Designing a minibinder against a MerR family transcriptional regulator

The target was a MerR family transcriptional regulator from Rhodocyclales, or possibly one domain of it.

Target sequence: MTSLPTYGFDELCALVELPARTVRYYIQMGLVDRPDGLNRGAKYTTRHVEQLLSIVKWQGAGLSLERIRELLYGNVETVPPKRQVPGSIEVWSRLLVASGIELNVEAGASGLSPEELRTFFTKVLGAYQEAKNIKGEGSGDE

Starting binder sequence: SEADERWVRLLMRYYRRLRRIMGYSPREAAAAVIFVIESSSLPEEEKRAIIRRIRRLIEAEEAAQ

A model of the two together, with the target as the first chain:
Amino acid sequence: MTSLPTYGFDELCALVELPARTVRYYIQMGLVDRPDGLNRGAKYTTRHVEQLLSIVKWQGAGLSLERIRELLYGNVETVPPKRQVPGSIEVWSRLLVASGIELNVEAGASGLSPEELRTFFTKVLGAYQEAKNIKGEGSGDE
Amino acid sequence: SEADERWVRLLMRYYRRLRRIMGYSPREAAAAVIFVIESSSLPEEEKRAIIRRIRRLIEAEEAAQ
Repeated sequence: MTSLPTYGFDELCALVELPARTVRYYIQMGLVDRPDGLNRGAKYTTRHVEQLLSIVKWQGAGLSLERIRELLYGNVETVPPKRQVPGSIEVWSRLLVASGIELNVEAGASGLSPEELRTFFTKVLGAYQEAKNIKGEGSGDE
Repeated sequence: SEADERWVRLLMRYYRRLRRIMGYSPREAAAAVIFVIESSSLPEEEKRAIIRRIRRLIEAEEAAQ
């Protein structure tokens, strides 16, 4: 039980929840080690899982693949200080303006109170209707 | 610690998939997750903190089963 398992490629992809093409791409780019073994008998280890999960973590934080490579293989364990603080809770509002048009607002980072957000969105709706009236009738017939 | 929170969420998803897809026992799945943490480049103090957090979350999740 202390001996860690090896995985086939499909199992690896399922465990980390990534498409096969994405995992192959990361290996091709050198972000993930090549497997042990030859050809179709390739086996993957917990090391490969760790590499893949680290990439997911840092991409979710907004880092480029170049920056991720530095964090995984460089001397410096540096998290970019200017971006979102890793591990913080983010609350996002998705506000529908019209078919195919939406606003995404992170309330905590936006600086807007709920009242201010409501006022802002009302103005956005008005601007949309104004633009639509320039091109013709499309609003308000309900 | 905020970096820790993101890492912990990813690790718990991995734990759940080991349990569900691979049929691992809680002990086997926990061991695999801990090995991932130990293999990382994080400072040892941070590794220990994350491992403690993971053990608590696993315990809570299994108790709620």

Nothing here was measured; every structure and every outcome is a computed prediction.

The first mutant had phenylalanine in place of Tyr14, in the binder's first helix, and arginine in place of Glu45, in its third. Bearing these replacements, the binder was predicted to bind more strongly. Phe14 gave up a hydrogen bond to the target's Tyr7 but still rested against its Leu15, Val49 and Leu53, a hydrophobic patch suited to a plain aromatic ring. Position 45 made no lasting contact before or after. Elsewhere, the binder's Arg6 gained a hydrogen bond to the backbone of target Gly60. Neither replacement could be credited separately, and both were carried into the current lead.

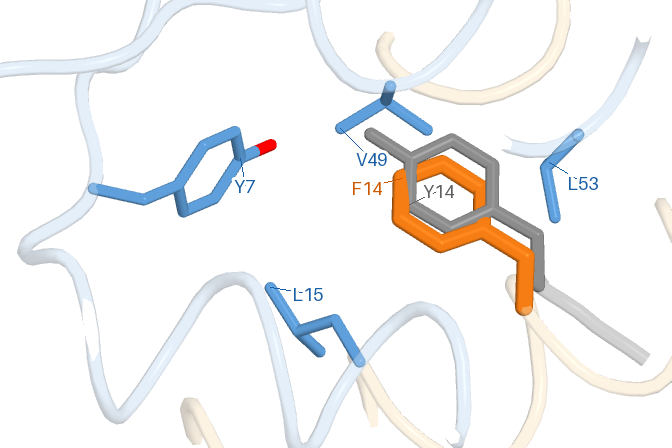
Phenylalanine (orange) in place of Tyr14 (gray), with target residues Tyr7, Leu15, Val49 and Leu53 (blue). Throughout, dashed lines are the polar contacts of just the one model drawn; the text goes by what most predictions agree on, which may be fewer bonds.

Tyrosine in place of Arg17, with arginine in place of Glu28, was a probable severe impairment. No reliable bound structure emerged. Arg17, in the first helix, had lain against the target's Leu15, formed a salt bridge with its Glu17 and donated a hydrogen bond to its Ala14 backbone. Tyrosine lacks the charge for that bridge, although the change at Glu28, a second-helix residue without stable contacts, may also have contributed.

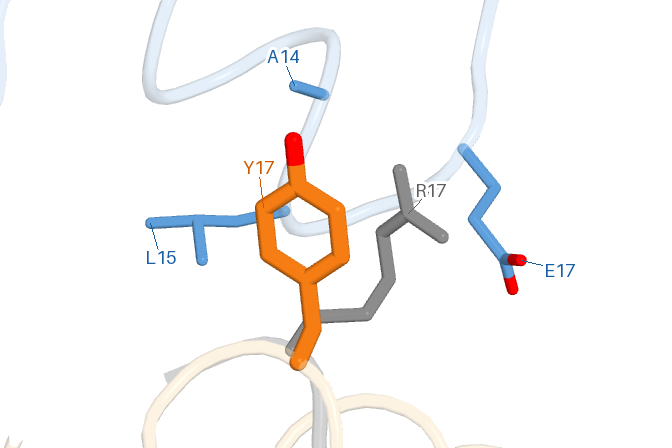
Tyrosine in place of Arg17, overlaid on the earlier pose, with target Ala14, Leu15 and Glu17.

With glutamine in place of Glu28 alone, the interface was plausibly far less stable. The model could not place the binder with confidence. Glu28 had no persistent partner on the target, so the contacts did not explain this result.

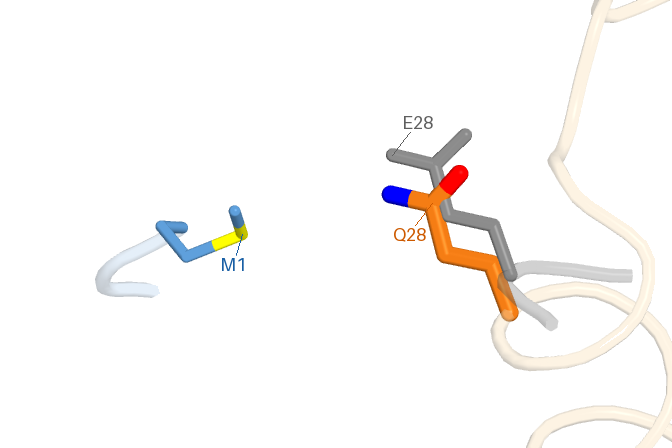
Glutamine in place of Glu28, with target Met1.

Carrying isoleucine in place of Arg17 and leucine in place of Ser39, the binder was expected to bind much less strongly. Its position on the target became uncertain. Isoleucine could supply neither arginine's salt bridge nor its side-chain hydrogen bond, while leucine put a larger, greasy group where Ser39, in the second helix, had touched target Glu50. Either change could have been responsible.

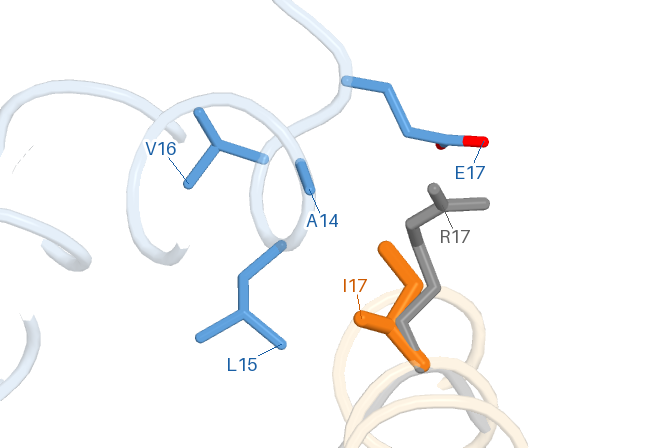
Isoleucine in place of Arg17, overlaid on the earlier pose, with target Ala14, Leu15, Val16 and Glu17.

Tyrosine in place of Phe35 was a probable improvement. This second-helix ring kept its contacts with the target's Leu4 and Thr46 and now also reached Pro5. Aromatic rings often pack well against proline, and the slightly longer side chain may have covered this target loop more fully. Tyr35 became part of the current lead.

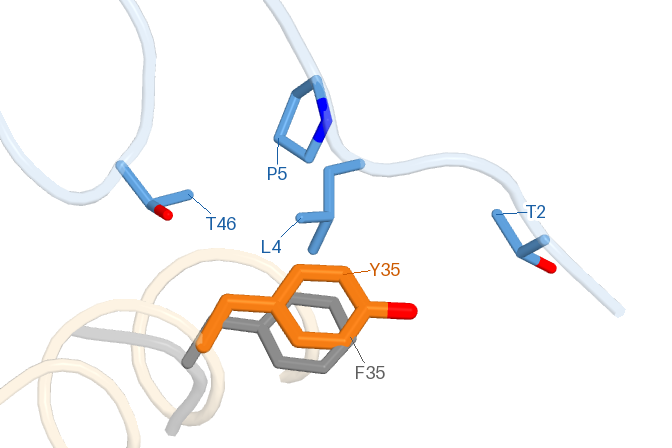
Tyrosine in place of Phe35, with target Thr2, Leu4, Pro5 and Thr46.

After histidine was put in place of Met22 and serine in place of Tyr35, the interface was plausibly much less stable. At the end of the first helix, His22 touched target Tyr7 and hydrogen-bonded to Glu11, but lost methionine's contact with Leu15. Ser35 retained none of the ring's packing. The binder shifted, its Leu10 leaving target Val56 and Lys57 and its Phe14 leaving Leu53. New salt bridges from the binder's Asp4 and Arg9 apparently could not make up for the lost hydrophobic contact.

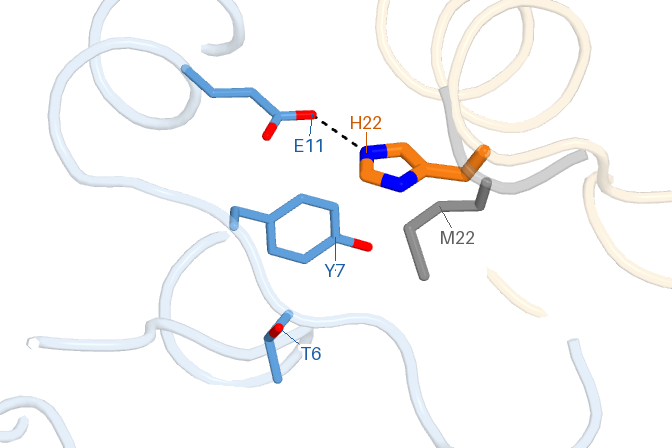
Histidine in place of Met22, with the old binder overlaid on the new pose, beside target Thr6, Tyr7 and Glu11.

With asparagine in place of Leu10 and lysine in place of Val36, predicted binding was far weaker. No dependable pose was found. Leu10, in the first helix, had covered the target's Val56 and Lys57, while Val36, in the second, had fitted against its Thr46, Val49 and Glu50. Burying polar groups at such sites probably cost more than it returned, even with a glutamate near the new lysine.

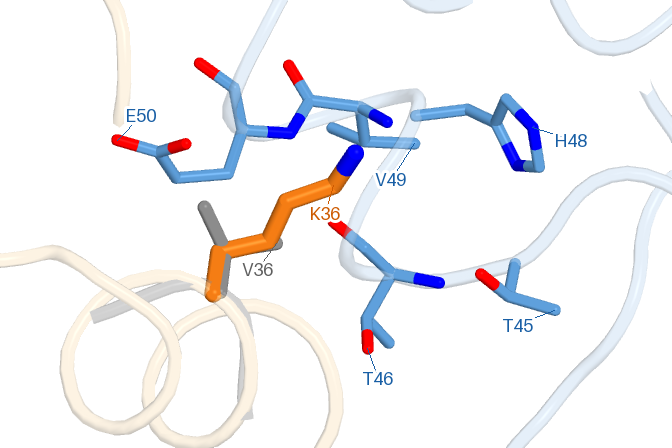
Lysine in place of Val36, overlaid on the earlier pose, with target Thr46, Val49 and Glu50.

Histidine in place of Arg6, together with lysine in place of Leu18, was a probable large setback. The bound arrangement could not be modelled reliably. Both sites lay on the first helix, where Arg6 had stretched along the target's Lys57, Gly60 and Ala61, hydrogen-bonding to the Gly60 backbone, and Leu18 had nestled against its Tyr7 and Leu15. Histidine may have been too short, or lysine too polar, or both.

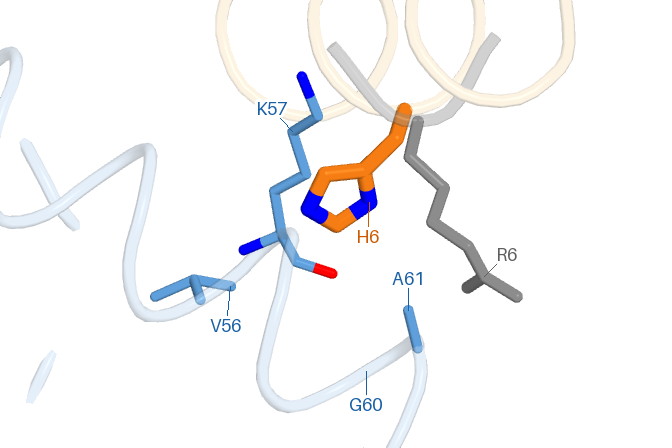
Histidine in place of Arg6, with target Val56, Lys57, Gly60 and Ala61.

The interface with methionine in place of Leu10 and glutamate in place of Phe14 was plausibly far less stable. This mutant also lacked a convincing pose. Methionine preserved hydrophobic character opposite target Val56 and Lys57, whereas glutamate brought a charge to the patch formed by Leu15, Val49 and Leu53. That made glutamate the likelier culprit, though the pair was not separated.

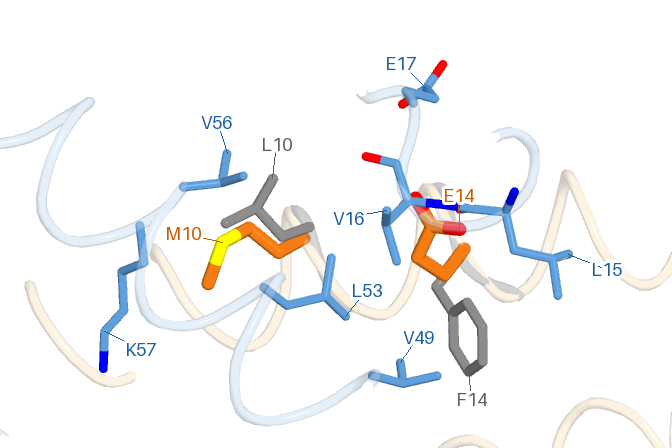
Methionine in place of Leu10 and glutamate in place of Phe14, overlaid on the earlier pose, with target Leu15, Val49, Leu53, Val56 and Lys57.

Bearing glutamate in place of Arg13, the binder was predicted to bind much more weakly. It took up no well-defined position. Arg13, in the first helix, had formed a salt bridge with target Glu17, so reversing its charge presumably turned attraction into repulsion.

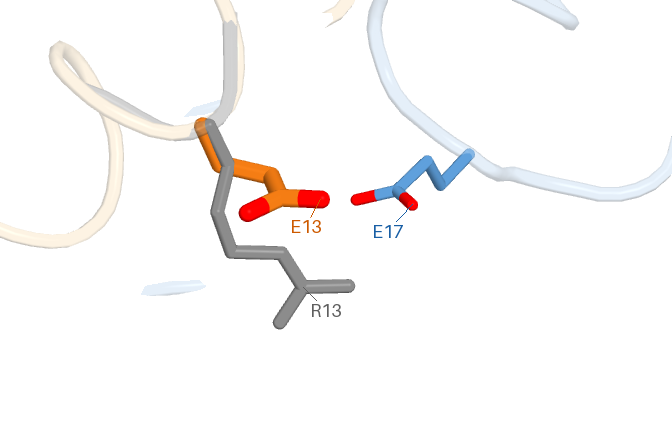
Glutamate in place of Arg13, overlaid on the earlier pose, with target Glu17.

Phenylalanine in place of Trp7 was a probable major impairment. Near the start of the first helix, tryptophan had spanned the target's Leu53 and Lys57, but the smaller ring reached only Lys57. New contacts elsewhere, including a backbone hydrogen bond between binder Ser39 and target Arg47, did not compensate. Aromatic character alone seemed insufficient here.

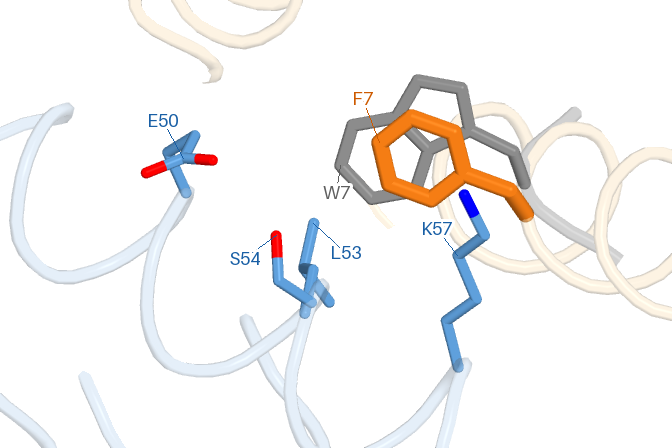
Phenylalanine in place of Trp7, with target Glu50, Leu53, Ser54 and Lys57.

With valine in place of Ala3, the interface was plausibly more stable. Alanine, in the binder's opening loop, had only grazed target Lys57, and valine made no lasting contact. The neighboring Asp4, however, gained a salt bridge with Lys57, so the benefit may have come indirectly, through the positioning of the loop. Val3 was carried into the current lead.

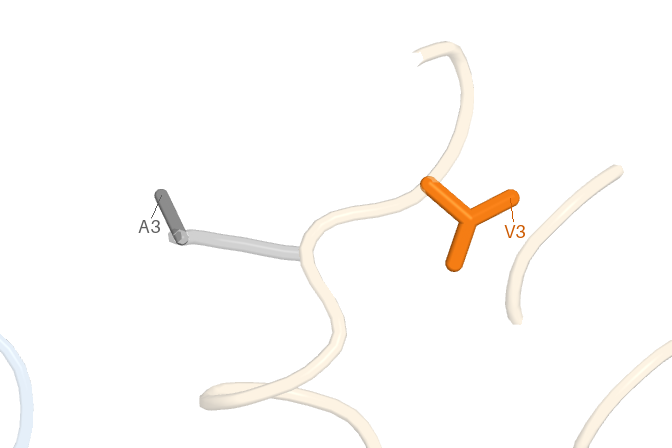
Valine in place of Ala3, with the old binder overlaid on the new pose and no target residue near enough to draw.

Bearing glutamine in place of Glu28 and alanine in place of Ser39, the binder was expected to bind with roughly unchanged strength. Position 28 still had no regular partner, and Ala39 settled against target Glu50, which serine had only brushed. Glutamine alone had fared very poorly in an earlier lead, and the contacts did not account for the difference. Neither replacement was kept.

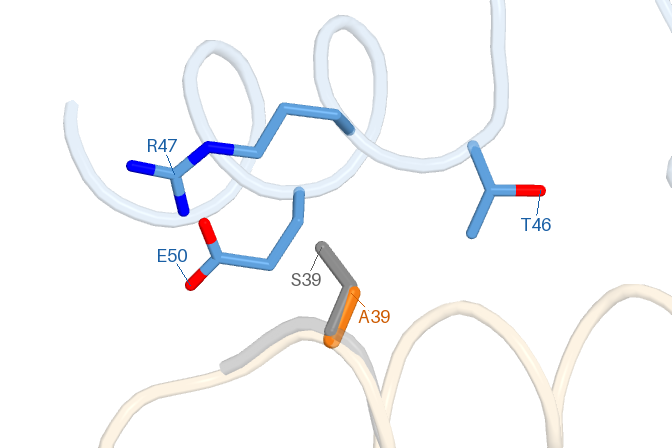
Alanine in place of Ser39, with target Thr46, Arg47 and Glu50.

Glutamate in place of Leu42 was a probable impairment. Leucine, in the loop after the second helix, had not engaged the target consistently. Glutamate made only glancing contact with target Lys57, without a salt bridge, and the binder's Trp7 lost its contact with target Ser54. Leucine may have helped to support the neighboring binding surface.

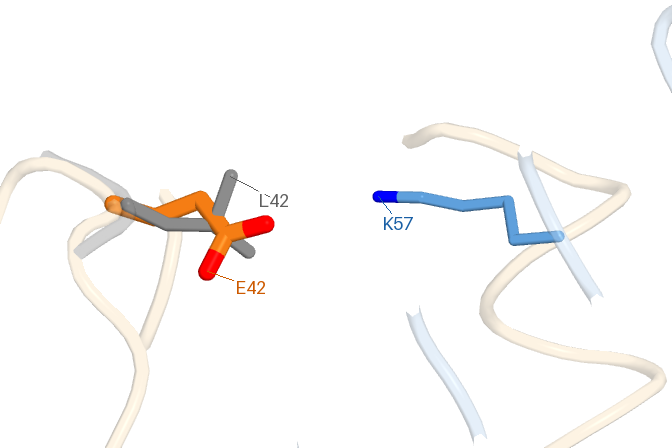
Glutamate in place of Leu42, with target Lys57.

The interface with glutamate in place of Arg27 was plausibly about as stable as before. Neither side chain at this second-helix position held a contact with the target, which probably explained why a charge reversal mattered so little. The current lead retained arginine.

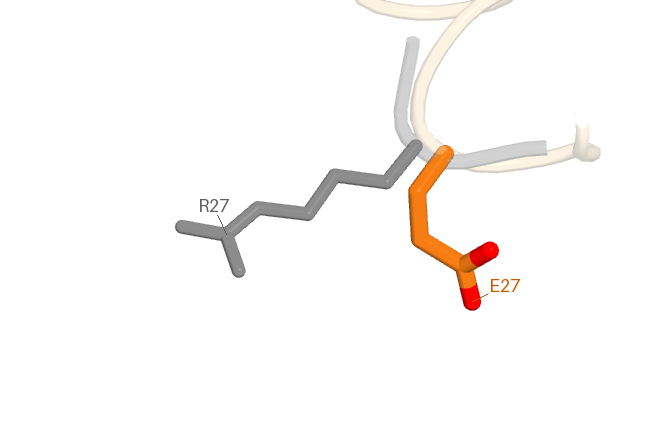
Glutamate in place of Arg27, with no target residue near enough to draw.

With tyrosine in place of Arg17 as its only replacement, the binder was predicted to bind far less strongly. Once more, no trustworthy complex was obtained. This isolated the position, and suggested that a bulky ring could not substitute for arginine's combination of packing on target Leu15, charge pairing with Glu17 and hydrogen bonding to the Ala14 backbone.

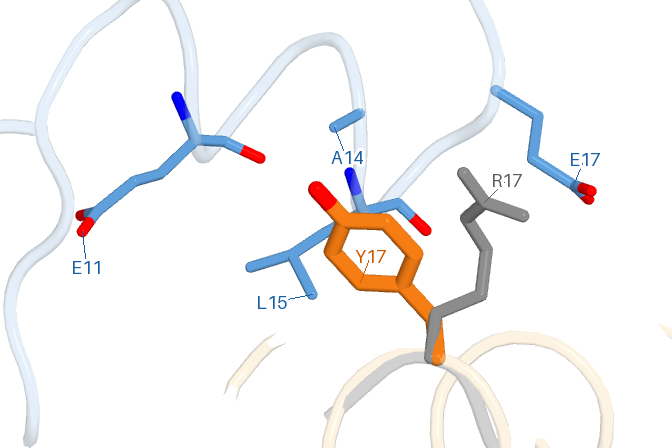
Tyrosine in place of Arg17, overlaid on the earlier pose, with target Glu11, Ala14, Leu15 and Glu17.

Phenylalanine in place of Trp7, combined with alanine in place of Ser39, was a probable large impairment. In the current lead, tryptophan lay across the target's Glu50, Leu53, Ser54 and Lys57, and phenylalanine kept only Lys57. Ala39, like serine, scarcely met target Glu50. Since alanine had appeared in a neutral mutant, the smaller ring was the likelier cause.

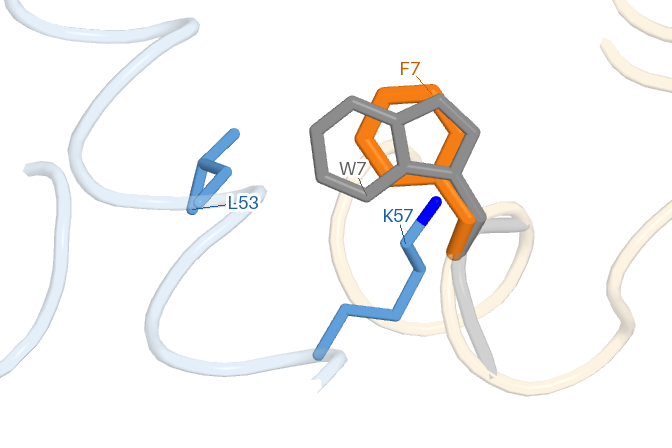
Phenylalanine in place of Trp7, with the old binder overlaid on the new pose, beside target Leu53 and Lys57.

With asparagine in place of Arg13 and isoleucine in place of Leu18, the interface was plausibly much less stable. The short, neutral Asn13 hardly reached target Glu17, and the salt bridge disappeared. Ile18 still touched the target's Tyr7 and Leu15, but the binder's Phe14, Arg17 and Met22 each lost part of their hold. The missing charge, isoleucine's different branching, or both may have unsettled the helix on the target.

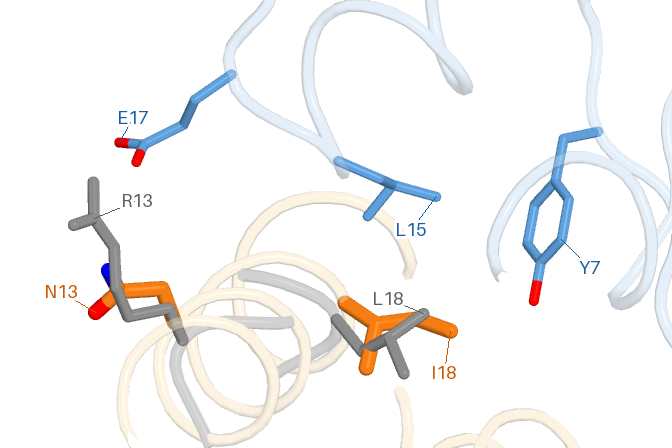
Asparagine in place of Arg13 and isoleucine in place of Leu18, with target Tyr7, Leu15 and Glu17.

Bearing phenylalanine in place of Trp7, this time as the sole change to the Val3-containing lead, the binder was expected to bind less strongly. The penalty was clear, though smaller than before. The ring again touched only target Lys57, while the binder's Asp4 and Arg6 lost their contacts with that lysine and its Tyr35 left target Pro5. Tryptophan's breadth seemed to help seat the whole binder.

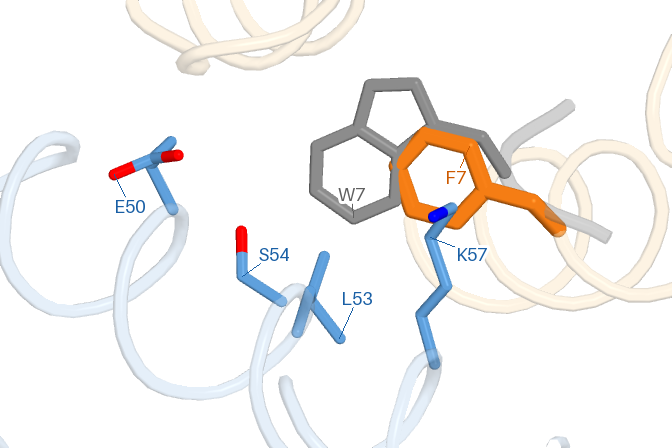
Phenylalanine in place of Trp7, with target Glu50, Leu53, Ser54 and Lys57.

The best design overall therefore had valine in place of Ala3, phenylalanine in place of Tyr14, tyrosine in place of Phe35 and arginine in place of Glu45. It was predicted to be far better than the starting binder, with a confidently modelled interface.

Final binder sequence: SEVDERWVRLLMRFYRRLRRIMGYSPREAAAAVIYVIESSSLPEREKRAIIRRIRRLIEAEEAAQ

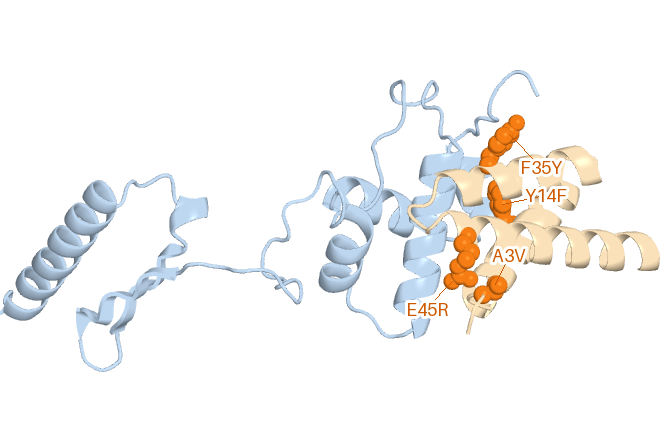
The final complex, with the target pale blue, the binder pale orange and the side chains that differ from the start as orange spheres.

The predictions favored a hydrophobic binding face with charged residues at its edges. Single replacements gave the clearest guidance: tryptophan at binder position 7, spanning target Leu53 and Lys57; arginines at positions 13 and 17, facing target Glu17; and tyrosine at position 35, covering target Leu4, Pro5 and Thr46. Valine at position 3 also helped, perhaps by letting Asp4 pair with target Lys57, and leucine was preferred to glutamate at position 42.

Paired replacements gave more tentative support to phenylalanine at binder position 14, on the target's Leu15, Val49 and Leu53, to the hydrophobic Leu10, Leu18, Met22 and Val36 around it, and to the long reach of Arg6 toward target Gly60. The predictions argued against shrinking the aromatic side chains at positions 7 and 35, removing positive charge opposite target Glu17, or putting polar or charged groups into the hydrophobic center of the interface.